User: The target is a CheW-like domain-containing protein from Desulfobulbus sp.: METQSKEYSRSGKAVVIQMDGASEEDTSLFFLFTVNQVEEVLSEITLVEIPFAPEFIQGMCCWRGQVVPVIDIEKRFGLSGSTHTSSGRYLLVRTGAQDSTGGTQLLRCVFRVPDRIKVIQNVGDSSSIMPEKVGIKSSLVRGTFQQENDIFIVPDVASILEK
The starting design is an 85-residue minibinder: MEVEWEAYDSKGKVVVDIEFKNVDDEEKERIRSSFISFLSLKFFGAKLKSFKQGKDKLLIKIEVEHKYAKDFLKFLKQMLKFLKS

Modelled complex:
Amino acid sequence: METQSKEYSRSGKAVVIQMDGASEEDTSLFFLFTVNQVEEVLSEITLVEIPFAPEFIQGMCCWRGQVVPVIDIEKRFGLSGSTHTSSGRYLLVRTGAQDSTGGTQLLRCVFRVPDRIKVIQNVGDSSSIMPEKVGIKSSLVRGTFQQENDIFIVPDVASILEK
Amino acid sequence: MEVEWEAYDSKGKVVVDIEFKNVDDEEKERIRSSFISFLSLKFFGAKLKSFKQGKDKLLIKIEVEHKYAKDFLKFLKQMLKFLKS
């Protein structure tokens, strides 16, 4: 008998970030996170650079006594066209990741994102699309879907942290 | 908390021993989480060789490629500064 499901409502709020670059014609691209994944939105961080890191890794920062990686999300996805046209914001996110014993370990990172963050209710009617249609590696996303002229990318945070 | 570390050569690699003293369980978990996050990025060729917990101490042994050792130690000092704050 299973009376408890992990059904927290999908009708809950989502955090979306509109990308500065990589729009084609009338198409807008967004990153999408659940509100539960987002622990904090920060305007400033203290960054420690990592020598020889790929360009998408900005470094590490301190958050509540923890040292967490800082990743430029547009660069991680290869969407770095006009990322300098607006001031950035930082999104502290968390995800569960399975350790080698089958337990769940909580991973955290900071994404540097365009300062175009909105909280929305349900995306509404949408259809799944292949990530490759917008030039994105399927291994880095949990899904991509389209609603009218808007394309939403749901990042796989654990996969983004793995090289 | 107090932090001590030592680096030495071993077979073309550099081994860094890090000791945290006078750390409680919450501090140990924050330190562990931070090193796991860093090691997951696989920079400097860094590999975790051991992670041992004592009553009020934590011992971490990391191996890095010799060519990156200077840069790793520079980064480690800043990481340790964050962890002590």
Where do they meet?

Reply: The binder's first helix lies against the target's G65, Q66, V67 and Q105. The following loop and second helix cover a mostly hydrophobic patch that includes target V48, I50, F52, I57 and M60. All structures and binding effects here are computed by a model, not measured.

User: What happens with the binder substitutions S34F and Q78V?

Reply: The calculation strongly disfavors the pair and gives no reliable complex. In the starting design, S34 hydrogen-bonds to the backbone of target V67, and Q78 rests against target V48. Phenylalanine cannot form that side-chain bond, though either substitution could be responsible.

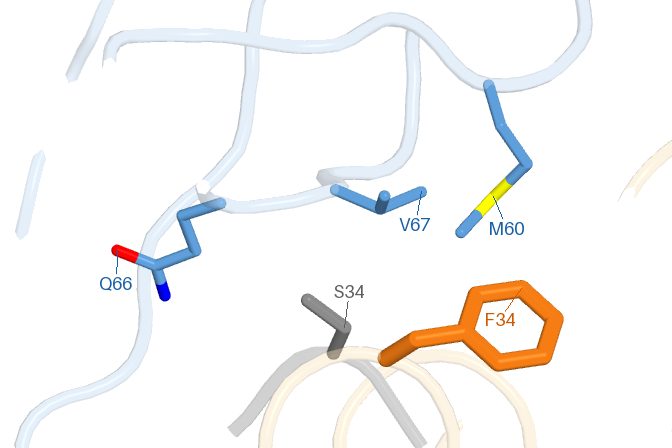
S34F near target M60, Q66 and V67, with the old side chain gray, the new one orange and target residues blue. Here and below, any dashes link polar atoms that lie close in one sampled model; some don't hold up in repeat predictions, and the text doesn't count them.

User: And S34H with F82V?

Reply: This design is predicted to bind far worse, and its position on the target is uncertain. Histidine is polar but probably too bulky to mimic serine. Valine may also be too short to replace F82, which reaches target T46, V48, C61, C62 and V67.

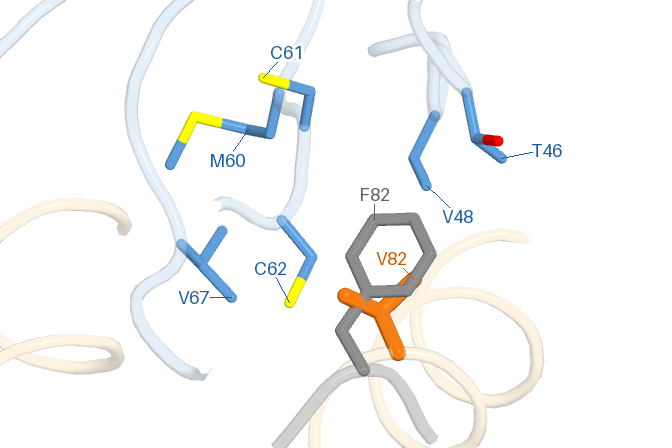
F82V beside target V48, C61, C62 and V67.

User: What about S34G and S85D?

Reply: The modelled interaction gets much weaker, again without a trustworthy structure. Glycine cannot crowd the target, but it removes the hydroxyl and can loosen a helix. The terminal S85 only grazes target C62, so I suspect position 34 more.

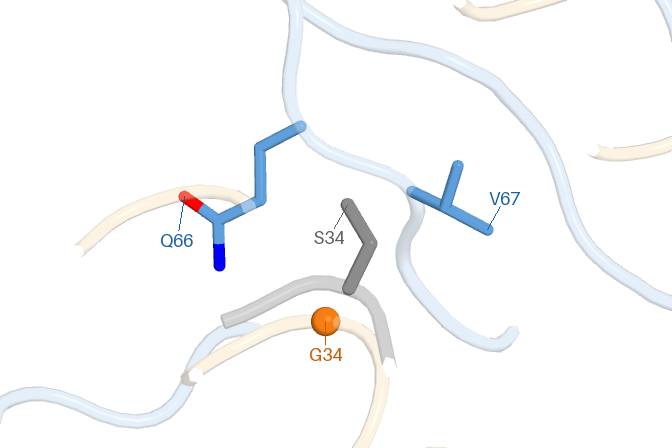
S34G next to target Q66 and V67.

User: How do F75Y and Q78L fare, in the second helix?

Reply: They are predicted to be harmless but no help, so the start remains the best design so far. Y75 keeps target I50 and M60 while trading V48 for F52, and L78 shifts from target V48 to M60. Both still cover hydrophobic surface, which may explain the tie.

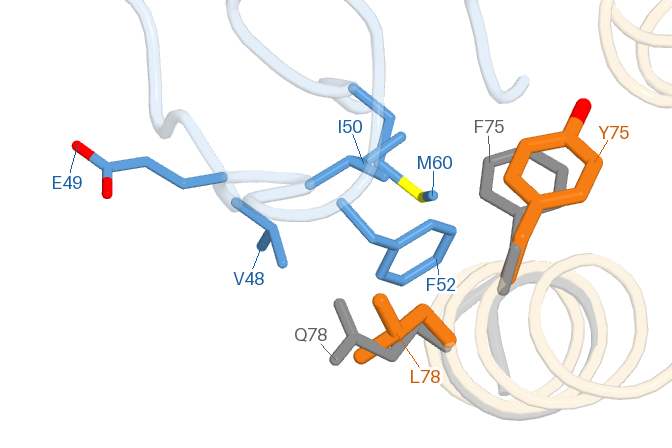
F75Y and Q78L near target V48, I50, F52 and M60, with the old binder superimposed on the new pose.

User: The next trial combines I36F and D71E.

Reply: Predicted binding is about the same. I36 touches only target Q105, whereas the larger ring also reaches A97, Q98, D99 and L107. E71 keeps target F52 but loses P51. Broader contact does not guarantee a gain.

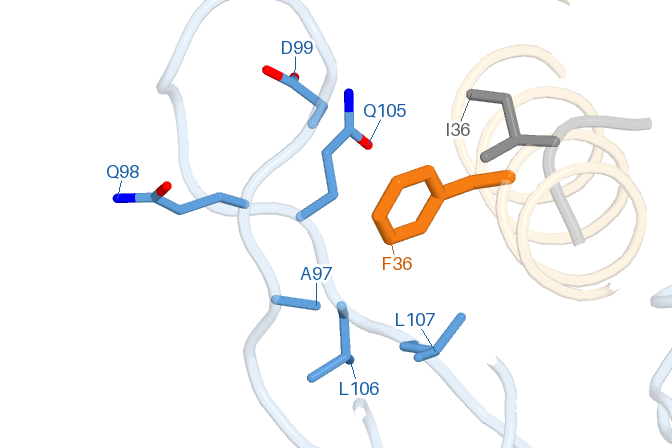
I36F among target A97, Q98, D99, Q105 and L107.

User: What does S34F do alongside F44G?

Reply: The pair is predicted to be harmful. F34 lies against target M60 and V67, but the hydrogen bond to V67 is gone, as is the one from binder R30 to target G65. Glycine at 44 gives up the ring that covered target I50 and P51. Both polar and hydrophobic losses may contribute.

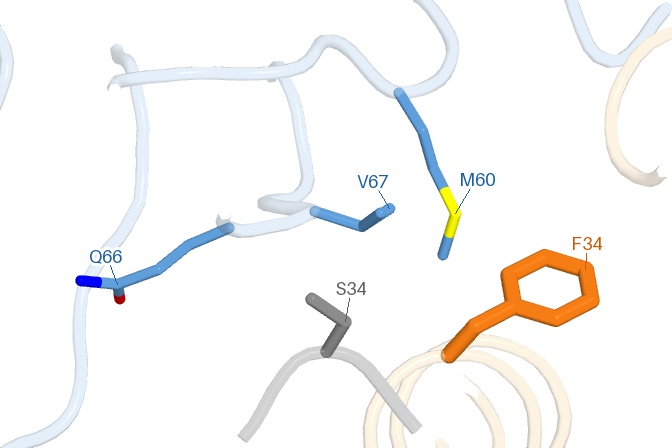
S34F beside target M60, Q66 and V67.

User: How about R30K with M79Y?

Reply: The modelled interaction is essentially unchanged. Lysine, also long and positive, moves the hydrogen bond from the backbone of target G65 to that of R64. Y79 contacts target V67 as methionine did, so both seem to fill the old roles.

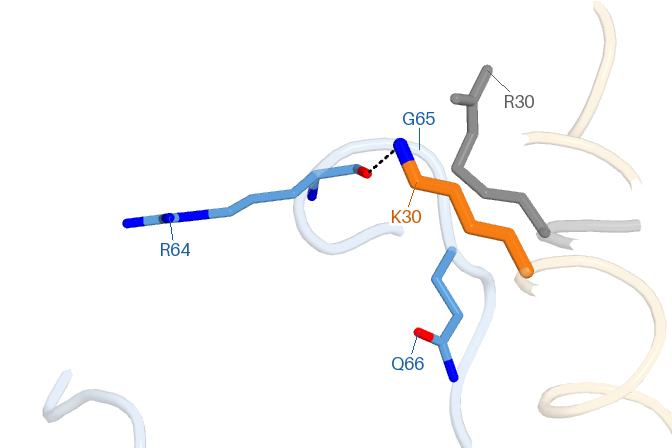
R30K near target R64, G65 and Q66.

User: And two lysines, S34K and D71K?

Reply: They are heavily disfavored by the calculation, which yields no dependable placement. Lysine is probably too long to reproduce serine's bond to target V67. D71K also reverses a charge beside target P51 and F52, and the two effects cannot be separated.

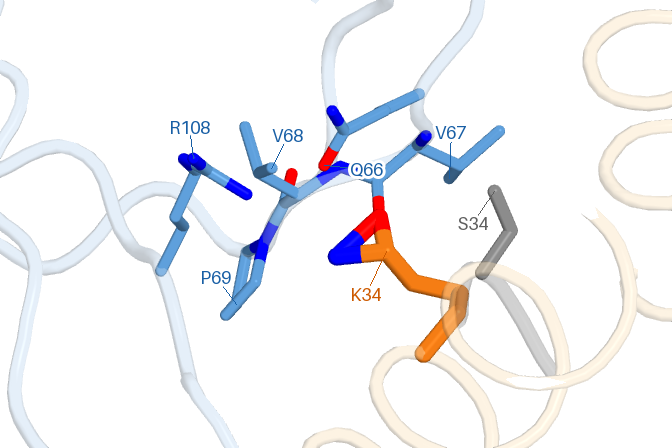
S34K near target Q66, V67, P69 and R108.

User: What comes of D71E with F82Y?

Reply: The calculation is indifferent to them. Y82 keeps target V48, C62 and V67, exchanging T46 and C61 for M60, while E71 stays against target F52. The patch appears to accommodate the extra hydroxyl.

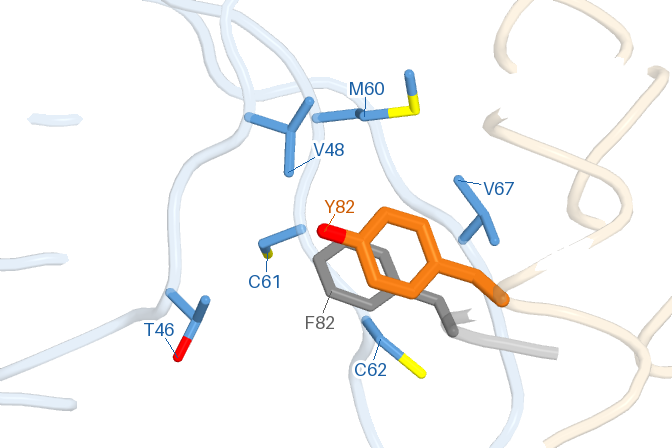
F82Y among target V48, M60, C62 and V67.

User: What if S37G and D71A shorten two side chains?

Reply: Predicted binding holds level. S37 only brushes target V67, P69 and R108, so glycine has little to lose. A71 still touches target P51 and F52, suggesting that the negative charge is dispensable.

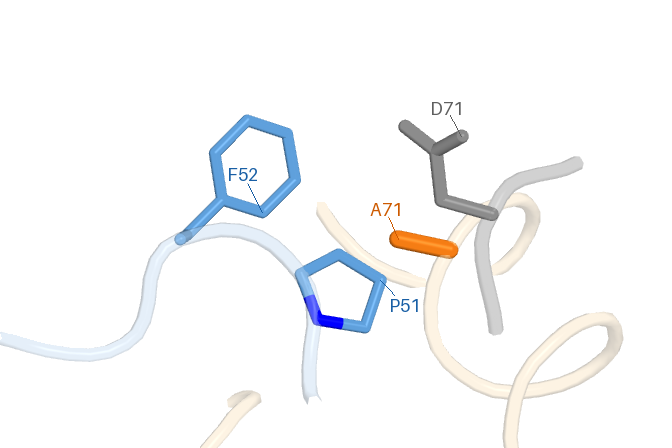
D71A beside target P51 and F52.

User: And L41Y with L83E?

Reply: These are predicted to be very harmful, leaving no credible bound structure. L41 sits loosely among target I50, I57, M60, P69 and L161, where tyrosine might not fit. L83E puts a charge where leucine meets target V67. Either could be costly, and the starting design still stands.

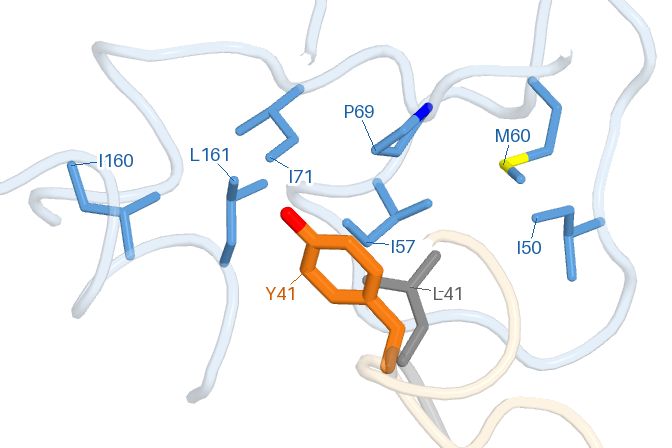
L41Y surrounded by target I50, I57, M60, P69 and L161.

User: What do I36R and S37N do in the first helix?

Reply: The modelled interaction gets much stronger, making this the best design so far. R36 adds a hydrogen bond to target Q105 and reaches L107. Where serine made only glancing contact, N37 hydrogen-bonds to target Q66 and the backbones of V67 and R108.

Asparagine's amide both donates and accepts, which suits exposed backbone groups. Binder F38 also settles against target M60, V67 and V68. This network plausibly explains the gain, but neither substitution is tested alone.

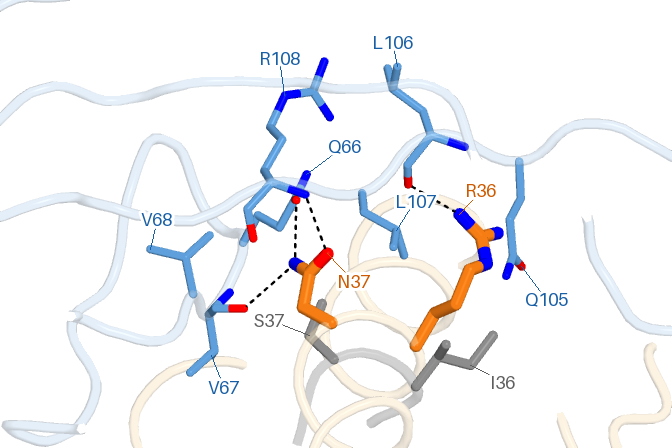
I36R and S37N facing target Q66, V67, Q105, L107 and R108.

User: On that design, what about R30N and F75M?

Reply: The pair is favored by the calculation and carries forward. N30 touches target G65 and Q66 but lacks arginine's bond to G65, and binder N37 loses its bond to Q66. Flexible M75 covers target I50 and M60 as phenylalanine did, while binder K42 gains contact with target E162. These contacts do not clearly explain the improvement.

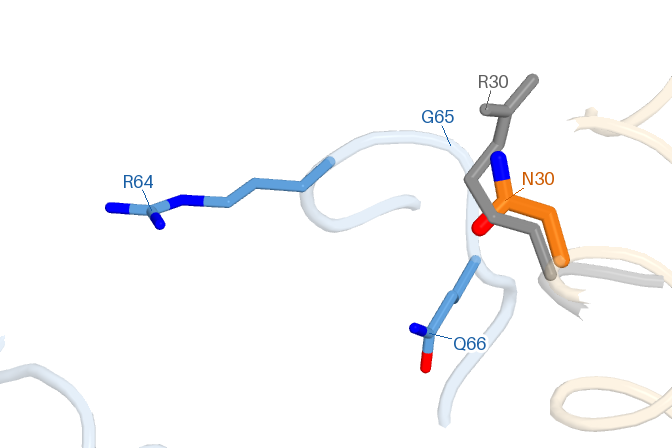
R30N near target R64, G65 and Q66.

User: What follows from adding S40A and D71E?

Reply: The prediction hardly moves, so neither is kept. A40 touches target L107 as serine did, suggesting that the hydroxyl adds little. E71, like aspartate, stays against target F52.

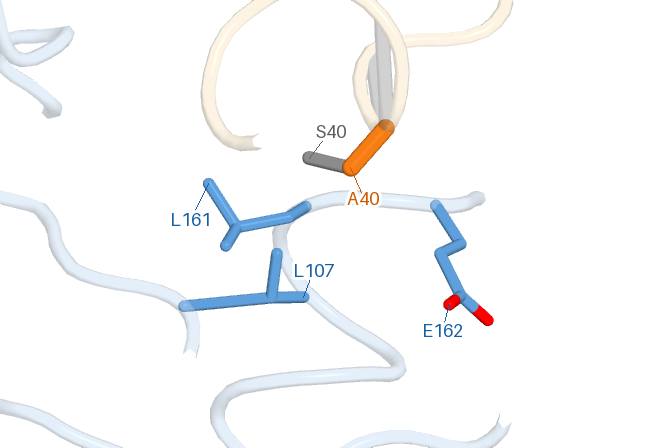
S40A near target L107, L161 and E162.

User: And S40Y with F82L?

Reply: This design is predicted to bind better and becomes the best design so far. Serine reaches only target L107, but Y40 also spans A97, A158, L161 and E162, a largely nonpolar surface suited to a ring. L82 retains phenylalanine's contacts with target V48, M60, C61, C62 and V67. Tyrosine's reach is the likelier cause, although the pairing leaves that unproven.

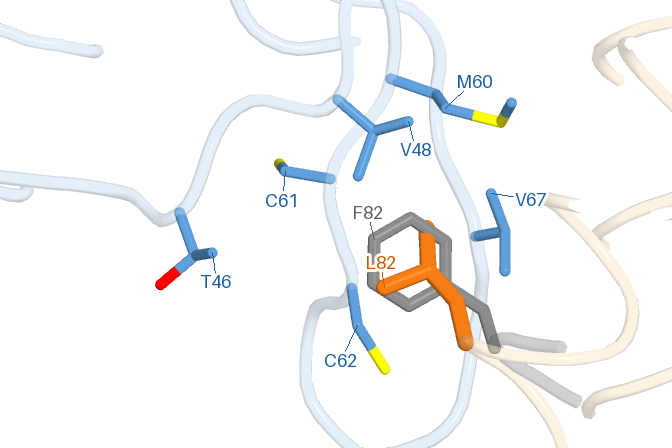
F82L among target V48, M60, C61, C62 and V67.

User: Which design is best overall?

Reply: The one carrying R30N, I36R, S37N, S40Y, F75M and F82L: MEVEWEAYDSKGKVVVDIEFKNVDDEEKENIRSSFRNFLYLKFFGAKLKSFKQGKDKLLIKIEVEHKYAKDFLKMLKQMLKLLKS
It is predicted to bind far better than the start, with a confidently modelled interface.

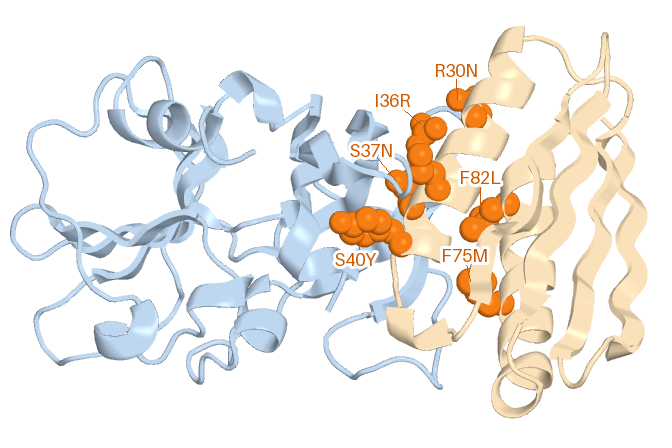
The final complex, with the target pale blue, the binder pale orange and side chains that differ from the start as orange spheres.

User: So what does this target want from a binder?

Reply: The predictions favor short polar side chains that meet the target's backbone: S34 bonding to V67, and N37 to V67 and R108. Nearby, they favor R36 along target Q105 and L107, though its hydrogen bond is absent from the final model, and a large ring at 40 reaching toward target L161.

Hydrophobic side chains carry the rest. Binder F38 and L41 meet target P69, F43 and F44 meet target F52, and M75, M79, L82 and L83 cover the patch around target V48, I50 and V67. Positions 75 and 82 need not be aromatic, and 30 and 71 need no charge.

Avoid replacing S34, since every trial that does so is disfavored. Be wary also of stripping F44, enlarging L41 or charging L83. Each warning rests on paired substitutions, so the individual blame remains an inference.